Mutations in a nanobody directed at an antitoxin ribbon-helix-helix protein

The target was the ribbon-helix-helix domain protein that forms the antitoxin component of a Eubacteriales toxin-antitoxin system.

Target sequence: MVKDAYDMFFKNISMQFHDDSLVNALVEDAEELAKYGEKRVALENFLENVLANEVTISKEAVTLAEKAFSDAPNDYDIEIINELKKTDVT

Starting nanobody, numbered sequentially along the chain: QVQLVESGGGLVQAGGSLRLSCTASGYTEGFSIMAWYRQAPGKERELVAAIGPYGRTVYADSVKGRFTISRDNTKNTVSLQMDSLKPEDTAVYYCNARNLKFSEYGSNRFWGQGTQVTVSS

Predicted complex (target, then binder):
């Protein structure tokens, strides 16, 4: 996974949602997964929850997530990105 | 309110196996992460394994290849198959789950009471 894009993604999320208790909880879960070296799973889990909770993240965040997955594309991650693009309005 | 109930702990000899199970009681619209943590005497609680709603798994390095986490979303159950057990696996094991959909009016992270696993040499 592209580490710089991963870090920039969560920085973007933090700036947009710094006082949002739901998003902060989702970030905390992702950080816990990443602590054990599975950043790709952490990002996948975060984005699954974003979709399930109808959180609208910025177009920049979606682009960063797509870039983070770009070193080892798989069908599951591509589908998540495509769903996010349908709801991306910021 | 969701409550998590663990079962399957006990005493086992080194090299043996145990299967832990955790079932959610109460209403939920589903869980994102379900996980097992453990805490040995005098140590901090640590993640053992976690599983996302679509089956993606995370394991602590110390248990990779020996433990297998699984979940049954229709029963809101998470299980941990523990094989090739070692004395250092001795701990209280805690089930953890978080709501997939956030509730503004209640807790969104839930912990079980714990189940003891003791591995004798």
């Amino acid at each position: 996974m592209v580490k710089d894009a991963y870090d920039m993604f969560f920085k973007n999320i933090s700036m947009q949602f710094h006082d949002d208790s739901l998003v902060n909880a989702l970030v905390e879960d992702a950080e816990e997964l990443a602590k054990y070296g599975e950043k790709r799973v952490a990002l996948e889990n975060f984005l699954e929850n974003v979709l399930a909770n109808e959180v609208t993240i910025s177009k920049e965040a979606v682009t960063l997530a797509e870039k983070a997955f770009s070193d080892a594309p798989n069908d599951y991650d591509i589908e998540i990105i495509n769903e996010l693009k349908k709801t991306d309005v910021t | 309110q969701v409550q998590l109930v663990e079962s399957g702990g006990g005493l086992v000899q080194a090299g043996g196996s145990l299967r832990l199970s955790c079932t959610a009681s109460g209403y939920t619209e589903g869980f994102s992460i379900m996980a097992w943590y453990r805490q040995a005497p005098g140590k901090e609680r640590e993640l053992v394994a976690a599983i996302g709603p679509y089956g993606r798994t995370v394991y602590a390095d110390s248990v990779k290849g020996r433990f297998t986490i699984s979940r049954d979303n229709t029963k809101n159950t998470v299980s941990l198959q523990m094989d090739s057990l070692k004395p250092e696996d001795t701990a209280v094991y805690y089930c953890n789950a978080r709501n997939l959909k956030f509730s503004e009016y209640g807790s969104n992270r839930f912990w079980g009471q714990g189940t003891q696993v003791t591995v004798s040499s």

All structures and effects on binding were predicted by computation, and none was measured.

The first mutant carried P53→R in CDR2, where the proline had rested against the target's E48. The variant looked like a better predicted binder than the starting design and became the running best. The arginine only grazed E48, and the binder's R98 stopped packing against the target's D29. These contacts did not explain the gain, although added positive charge may have suited this acidic surface.

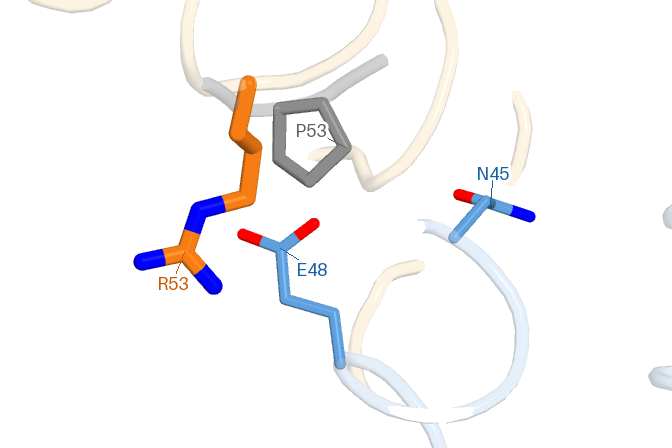
P53→R beside target N45 and E48, with the old side chain in gray, the new one in orange and target residues in blue. Here and below, any dashes link polar atoms that lie close in one sampled model; the text follows the consensus of the predictions, so the two can differ.

The next mutant combined I33→V in CDR1, V58→I in CDR2 and F102→Y in CDR3. On the target, I33 had touched L33 and N45, V58 had met Y36, E38 and V41, and F102 had lain against L22 while its backbone hydrogen-bonded to N53. For this combination, predicted binding was lower. V33 kept the same partners, I58 traded E38 for target L33 and G37, and Y102 added A25. The loss could not be assigned to any one mutation.

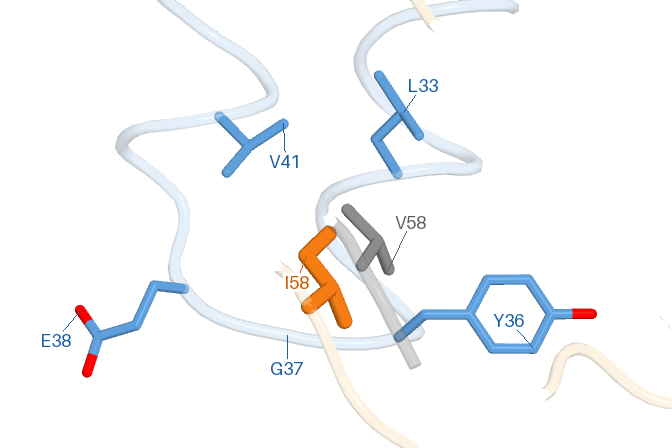
V58→I with target L33, Y36, G37, E38 and V41.

S32→H replaced a CDR1 serine that lay just within reach of the target's N45 and N49. The computed call was far worse. No reliable binding arrangement emerged, perhaps because the space beside these asparagines could not hold a ring.

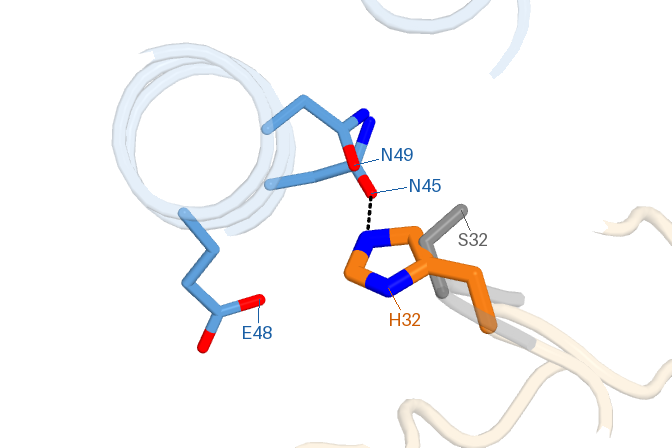
S32→H near target N45, E48 and N49.

A50→K altered a CDR2 alanine in marginal contact with the target's L33. The variant looked like a much worse predicted binder than the running best. Its position on the target was uncertain, but a long, charged side chain probably fitted poorly so close to a leucine.

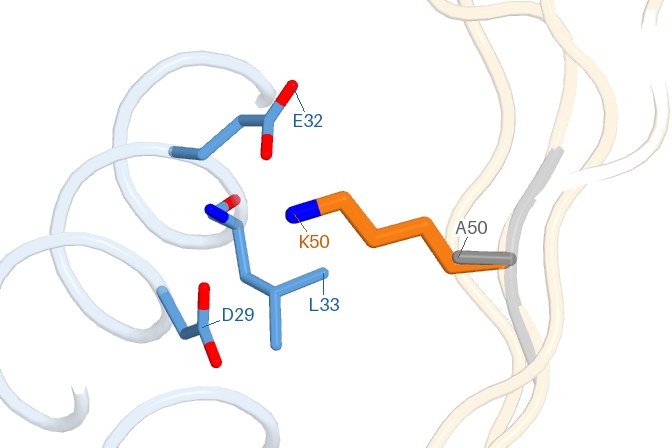
A50→K laid onto the earlier design's pose, with target D29, E32 and L33.

Y54→L in CDR2 was then combined with R98→L and F102→R in CDR3. Y54 had touched the target's Y76, R98 had formed salt bridges with its D29 and E32, and F102 had engaged its L22 and N53. Modelled binding was much lower. The binder shifted, bringing L54 against E48, L98 against A25, L26 and D29, and R102 into a salt bridge with D20 beside L22. Losing the charge pairs at position 98 was a plausible cost, though it was not isolated.

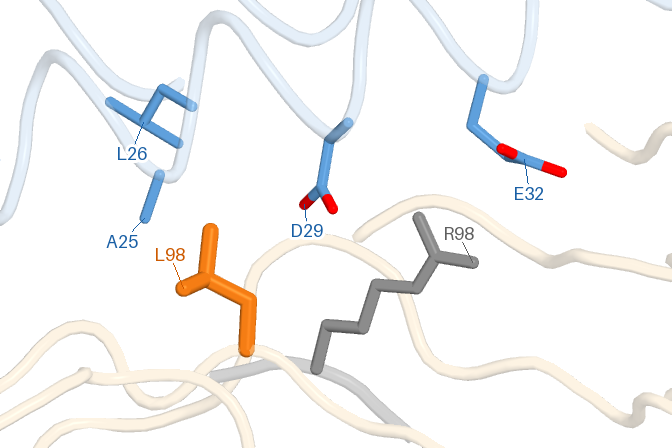
R98→L with target A25, L26, D29 and E32.

Another mutant joined I33→L with R53→V and T57→A, the last also in CDR2. I33 had contacted target L33 and N45, while R53 had brushed E48 and T57 had brushed E38 and V41. The predicted call was worse. The new leucine kept target L33 but lost N45, V53 remained at the margin of E48, and A57 had no stable partner. Either the thinner packing or the missing charge could have contributed.

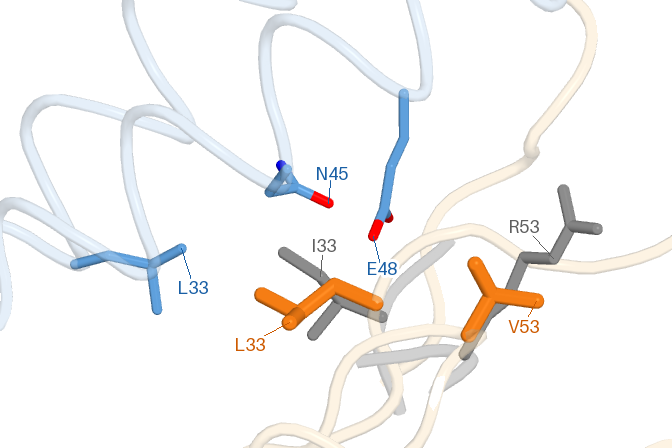
I33→L and R53→V with target L33, N45 and E48.

Y54→Q exchanged the tyrosine lying against the target's Y76 for a polar amide. The variant looked like neither a better nor a worse predicted binder, so the running best stood. Glutamine still reached Y76, suggesting that this contact did not require an aromatic ring.

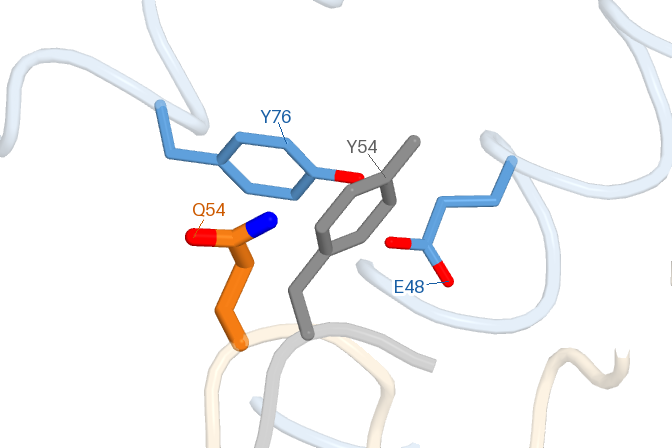
Y54→Q beside target E48 and Y76.

L100→Y changed a CDR3 leucine that sat against the target's N49 and A52 and hydrogen-bonded through its backbone to N53. For this mutant, computed binding was much lower. Tyrosine only skimmed N49 and N53, and the backbone bond disappeared. The ring was probably too bulky to let the loop settle against the target's helix.

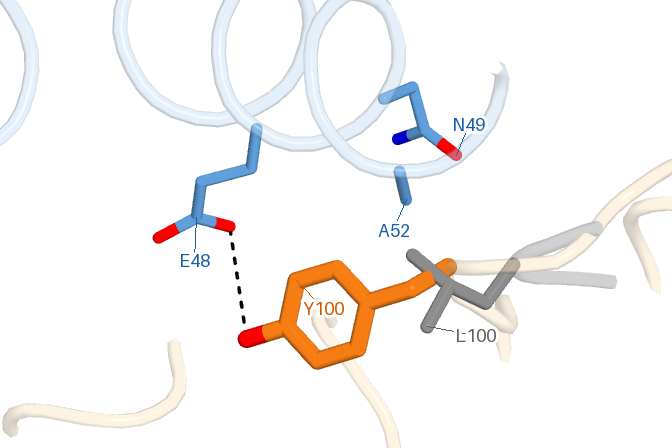
L100→Y with target E48, N49 and A52.

L100→S put a small polar residue in place of the same leucine, the partner of target N49, A52 and N53. The prediction was far worse. Serine touched the target's L26 instead, positions 100 and 102 both lost their backbone bonds to N53, and the binder's F102 left L22. The effect therefore seemed to spread along the loop.

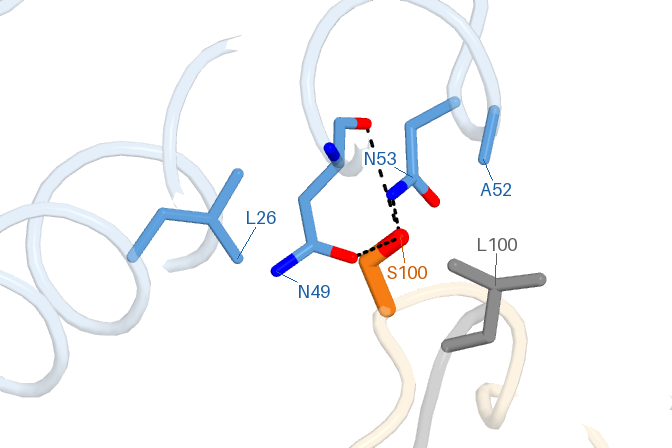
L100→S with target L26, N49, A52 and N53.

R53→A shortened the arginine that had only lightly touched the target's E48. The variant looked like a much worse predicted binder than the running best. Alanine made no lasting contact, and the binder's R56 exchanged packing on target V41 for Y76. Arginine evidently mattered more than its contacts implied, possibly through longer-range attraction to the acidic target.

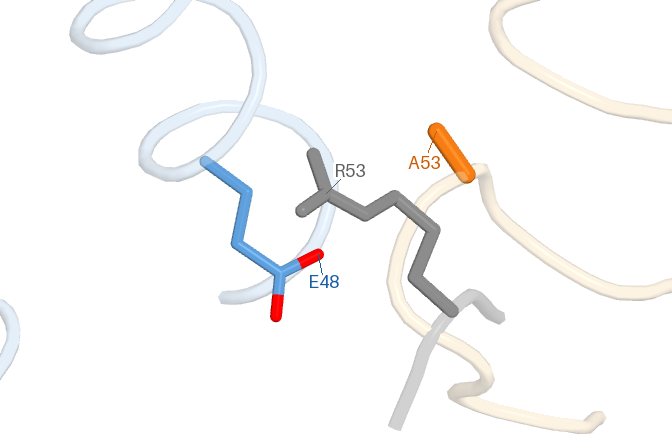
R53→A near target E48.

R56→K altered a CDR2 arginine that lay against the target's V41 and E44 and formed a salt bridge with E44, close to the like charge of R40. For this mutation, predicted binding was lower. Lysine kept only V41. Since the charge was unchanged, the reach and broad hydrogen-bonding head of arginine were probably what secured E44.

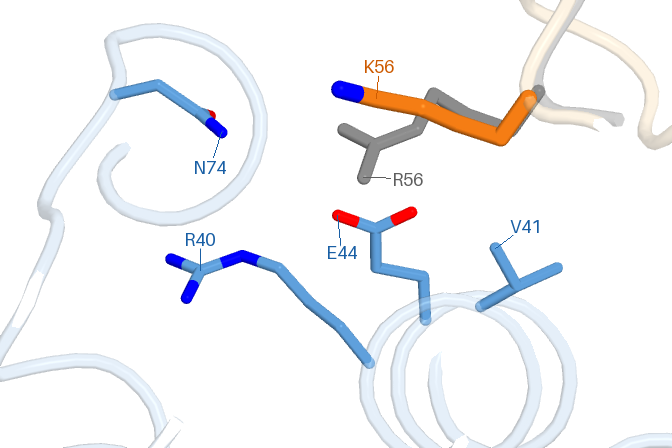
R56→K with target R40, V41, E44 and N74.

K101→N replaced a CDR3 lysine at the fringe of the target's A52 and N53. The computed call was far worse. Asparagine retained a faint contact with N53, and the binder's R56 lost target V41. These small differences did not account for so large a decline.

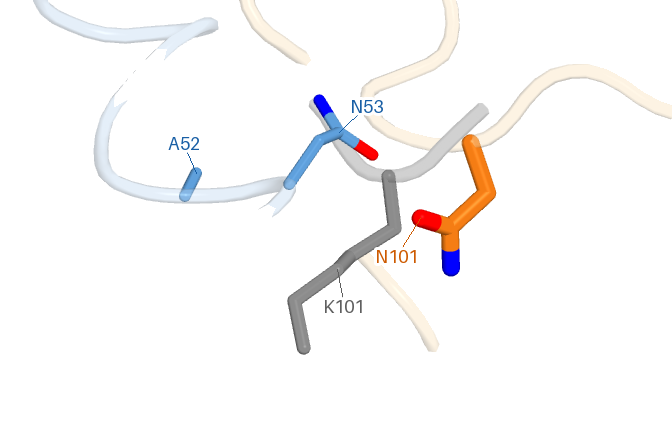
K101→N near target A52 and N53.

L100→K returned to the leucine that contacted target N49 and A52 and bonded to N53. The variant looked like a worse predicted binder than the running best. Lysine lost N49 but preserved A52 and the backbone bond, which may explain why it cost less than tyrosine or serine.

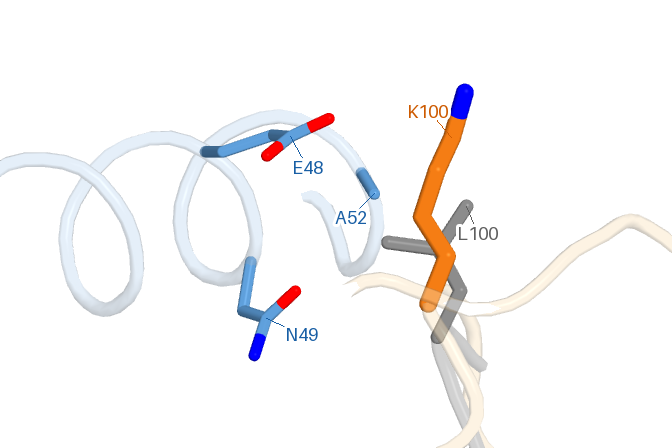
L100→K with target E48, N49 and A52.

L100→F substituted a larger hydrophobic residue at that site beside target N49, A52 and N53. Expected binding was much lower. Like tyrosine, phenylalanine made only glancing contact with N49 and N53 and lost the backbone bond, pointing to the ring itself as the likely problem.

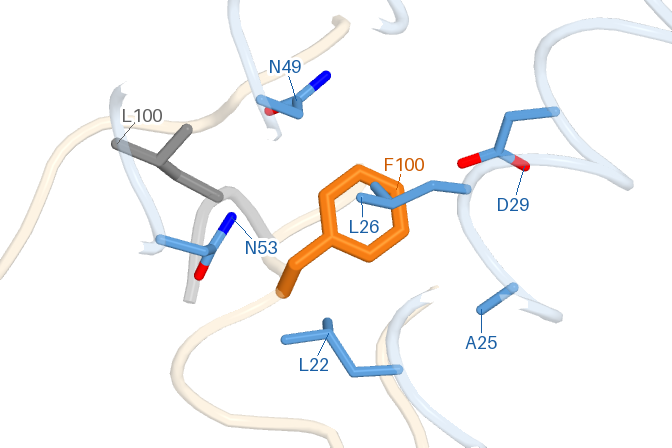
L100→F with the old binder laid onto the new pose, showing target L22, A25, L26, D29, N49 and N53.

G52→T added a side chain at a CDR2 position that had no consistent target contact. The predicted call was better, and this mutant, which retained P53→R, became the running best. Threonine nestled against the target's N45, while the binder's I33 moved from target L33 to D29. The small branched side chain probably filled unused space and may also have steadied the loop.

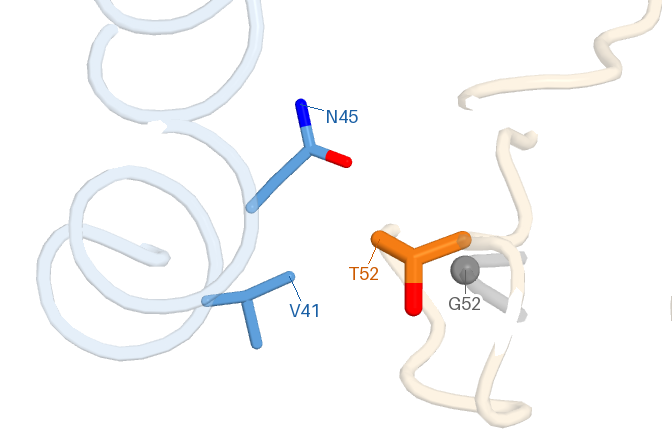
G52→T with target V41 and N45.

R98→F removed an arginine that now formed a salt bridge with the target's E32. The variant looked like a worse predicted binder than the running best. Phenylalanine lay against target A25 and L26, and the binder's S32 and K101 gained hydrogen bonds. As in the mutant containing R98→L, new hydrophobic packing apparently did not compensate for the lost charge pairing.

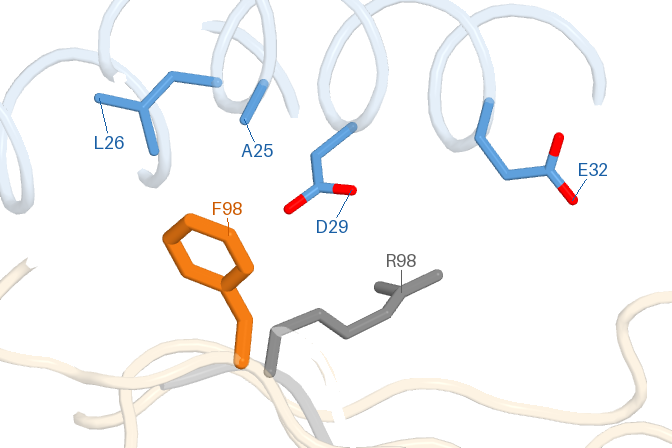
R98→F with target A25, L26, D29 and E32.

I33→T, T52→M and V58→F were introduced together. On the target, I33 had touched D29 and N45, T52 had touched N45, and V58 had met L33, Y36, E38 and V41. For this combination, modelled binding was much lower. T33 hydrogen-bonded to N45, M52 spread across E44, N45 and E48, and F58 lost V41. The binder's R98 also lost its salt bridge to E32. Added bulk in CDR2 may have disturbed the fit, but the individual effects were not separable.

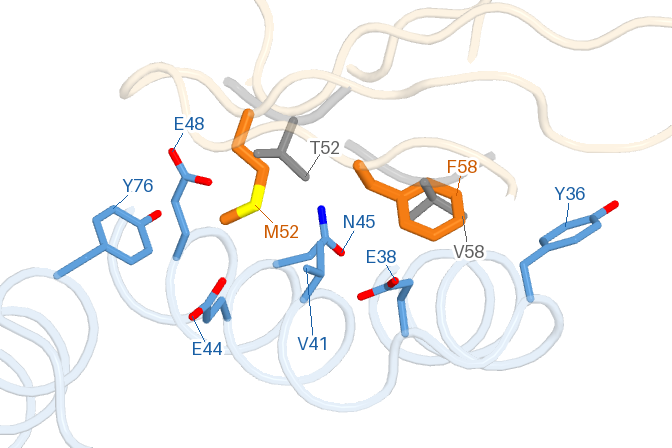
V58→F and T52→M with target Y36, E38, V41, E44, N45, E48 and Y76.

L100→G deleted the side chain of a leucine that now touched the target's A52 and bonded through its backbone to N53. The computed call was worse. Glycine lost A52 but held the bond, and the binder's S32 gained hydrogen bonds to target N45 and N49. As with lysine, keeping the backbone in place seemed to limit the damage.

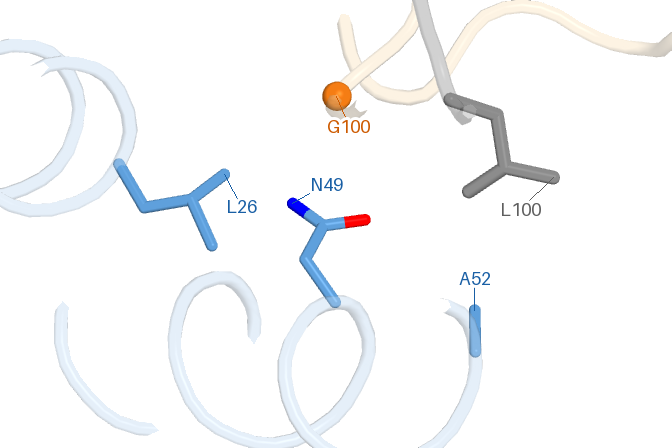
L100→G with target L26, N49 and A52.

V58→A was combined with K101→D and F102→R. V58 had contacted target L33, Y36, E38 and V41, K101 had grazed A52 and N53, and F102 had lain against S21 and L22 with a backbone bond to N53. The variant looked like a better predicted binder and became the running best. The binder shifted, leaving A58 on E38 and V41, D101 faintly touching L22, and R102 against L22 without the N53 bond. Its T52 and the backbone of R53 gained hydrogen bonds to target E48. The smaller residue at 58 may have let CDR2 settle closer, but no mutation could be credited alone, and F102→R had also appeared in a much poorer mutant.

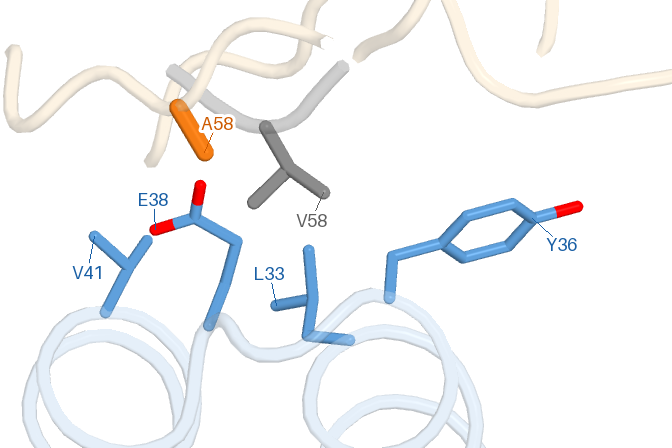
V58→A with target L33, Y36, E38 and V41.

This mutant was the best overall, with a confidently modelled interface and far better predicted binding than the starting design. It carried G52→T, P53→R, V58→A, K101→D and F102→R.

Final sequence: QVQLVESGGGLVQAGGSLRLSCTASGYTEGFSIMAWYRQAPGKERELVAAITRYGRTAYADSVKGRFTISRDNTKNTVSLQMDSLKPEDTAVYYCNARNLDRSEYGSNRFWGQGTQVTVSS

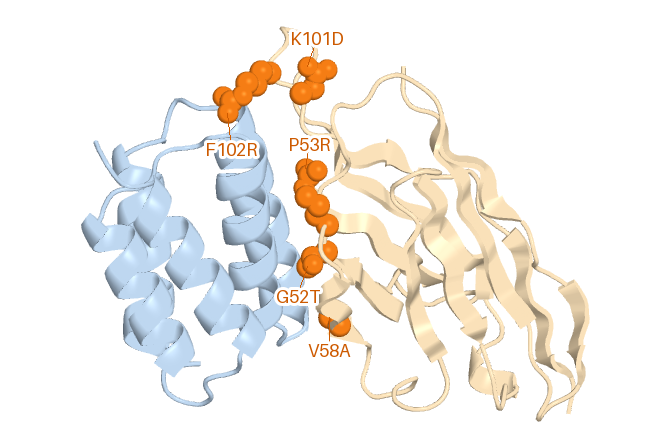
The final complex, with the target in pale blue, the binder in pale orange and side chains that differ from the start as orange spheres.

The predictions favored a binder that met this target's acidic helices with arginines and closely fitted smaller residues. In the final model, binder R56 paired with E44 and R98 with E28 and D29, while R53 hydrogen-bonded to N49. Threonine was preferred to glycine at 52, where it touched N45 and joined the backbones of R53 and Y54 in bonding to E48. Position 54 tolerated glutamine in an earlier pose. Binder I33 covered target D29, L33 and N45, and the framework residues Y37 and L47 held E32 and Y36, though none of these was varied alone.

Leucine was favored over every alternative tried at 100, and finally rested against target L22, L26 and N49. Alanine at 58, aspartate at 101 and arginine at 102 were supported only as a set. The predictions argued against histidine at 32, lysine at 50 or 56, alanine at 53, asparagine at 101, hydrophobic replacement of R98, and serine or aromatic rings at 100.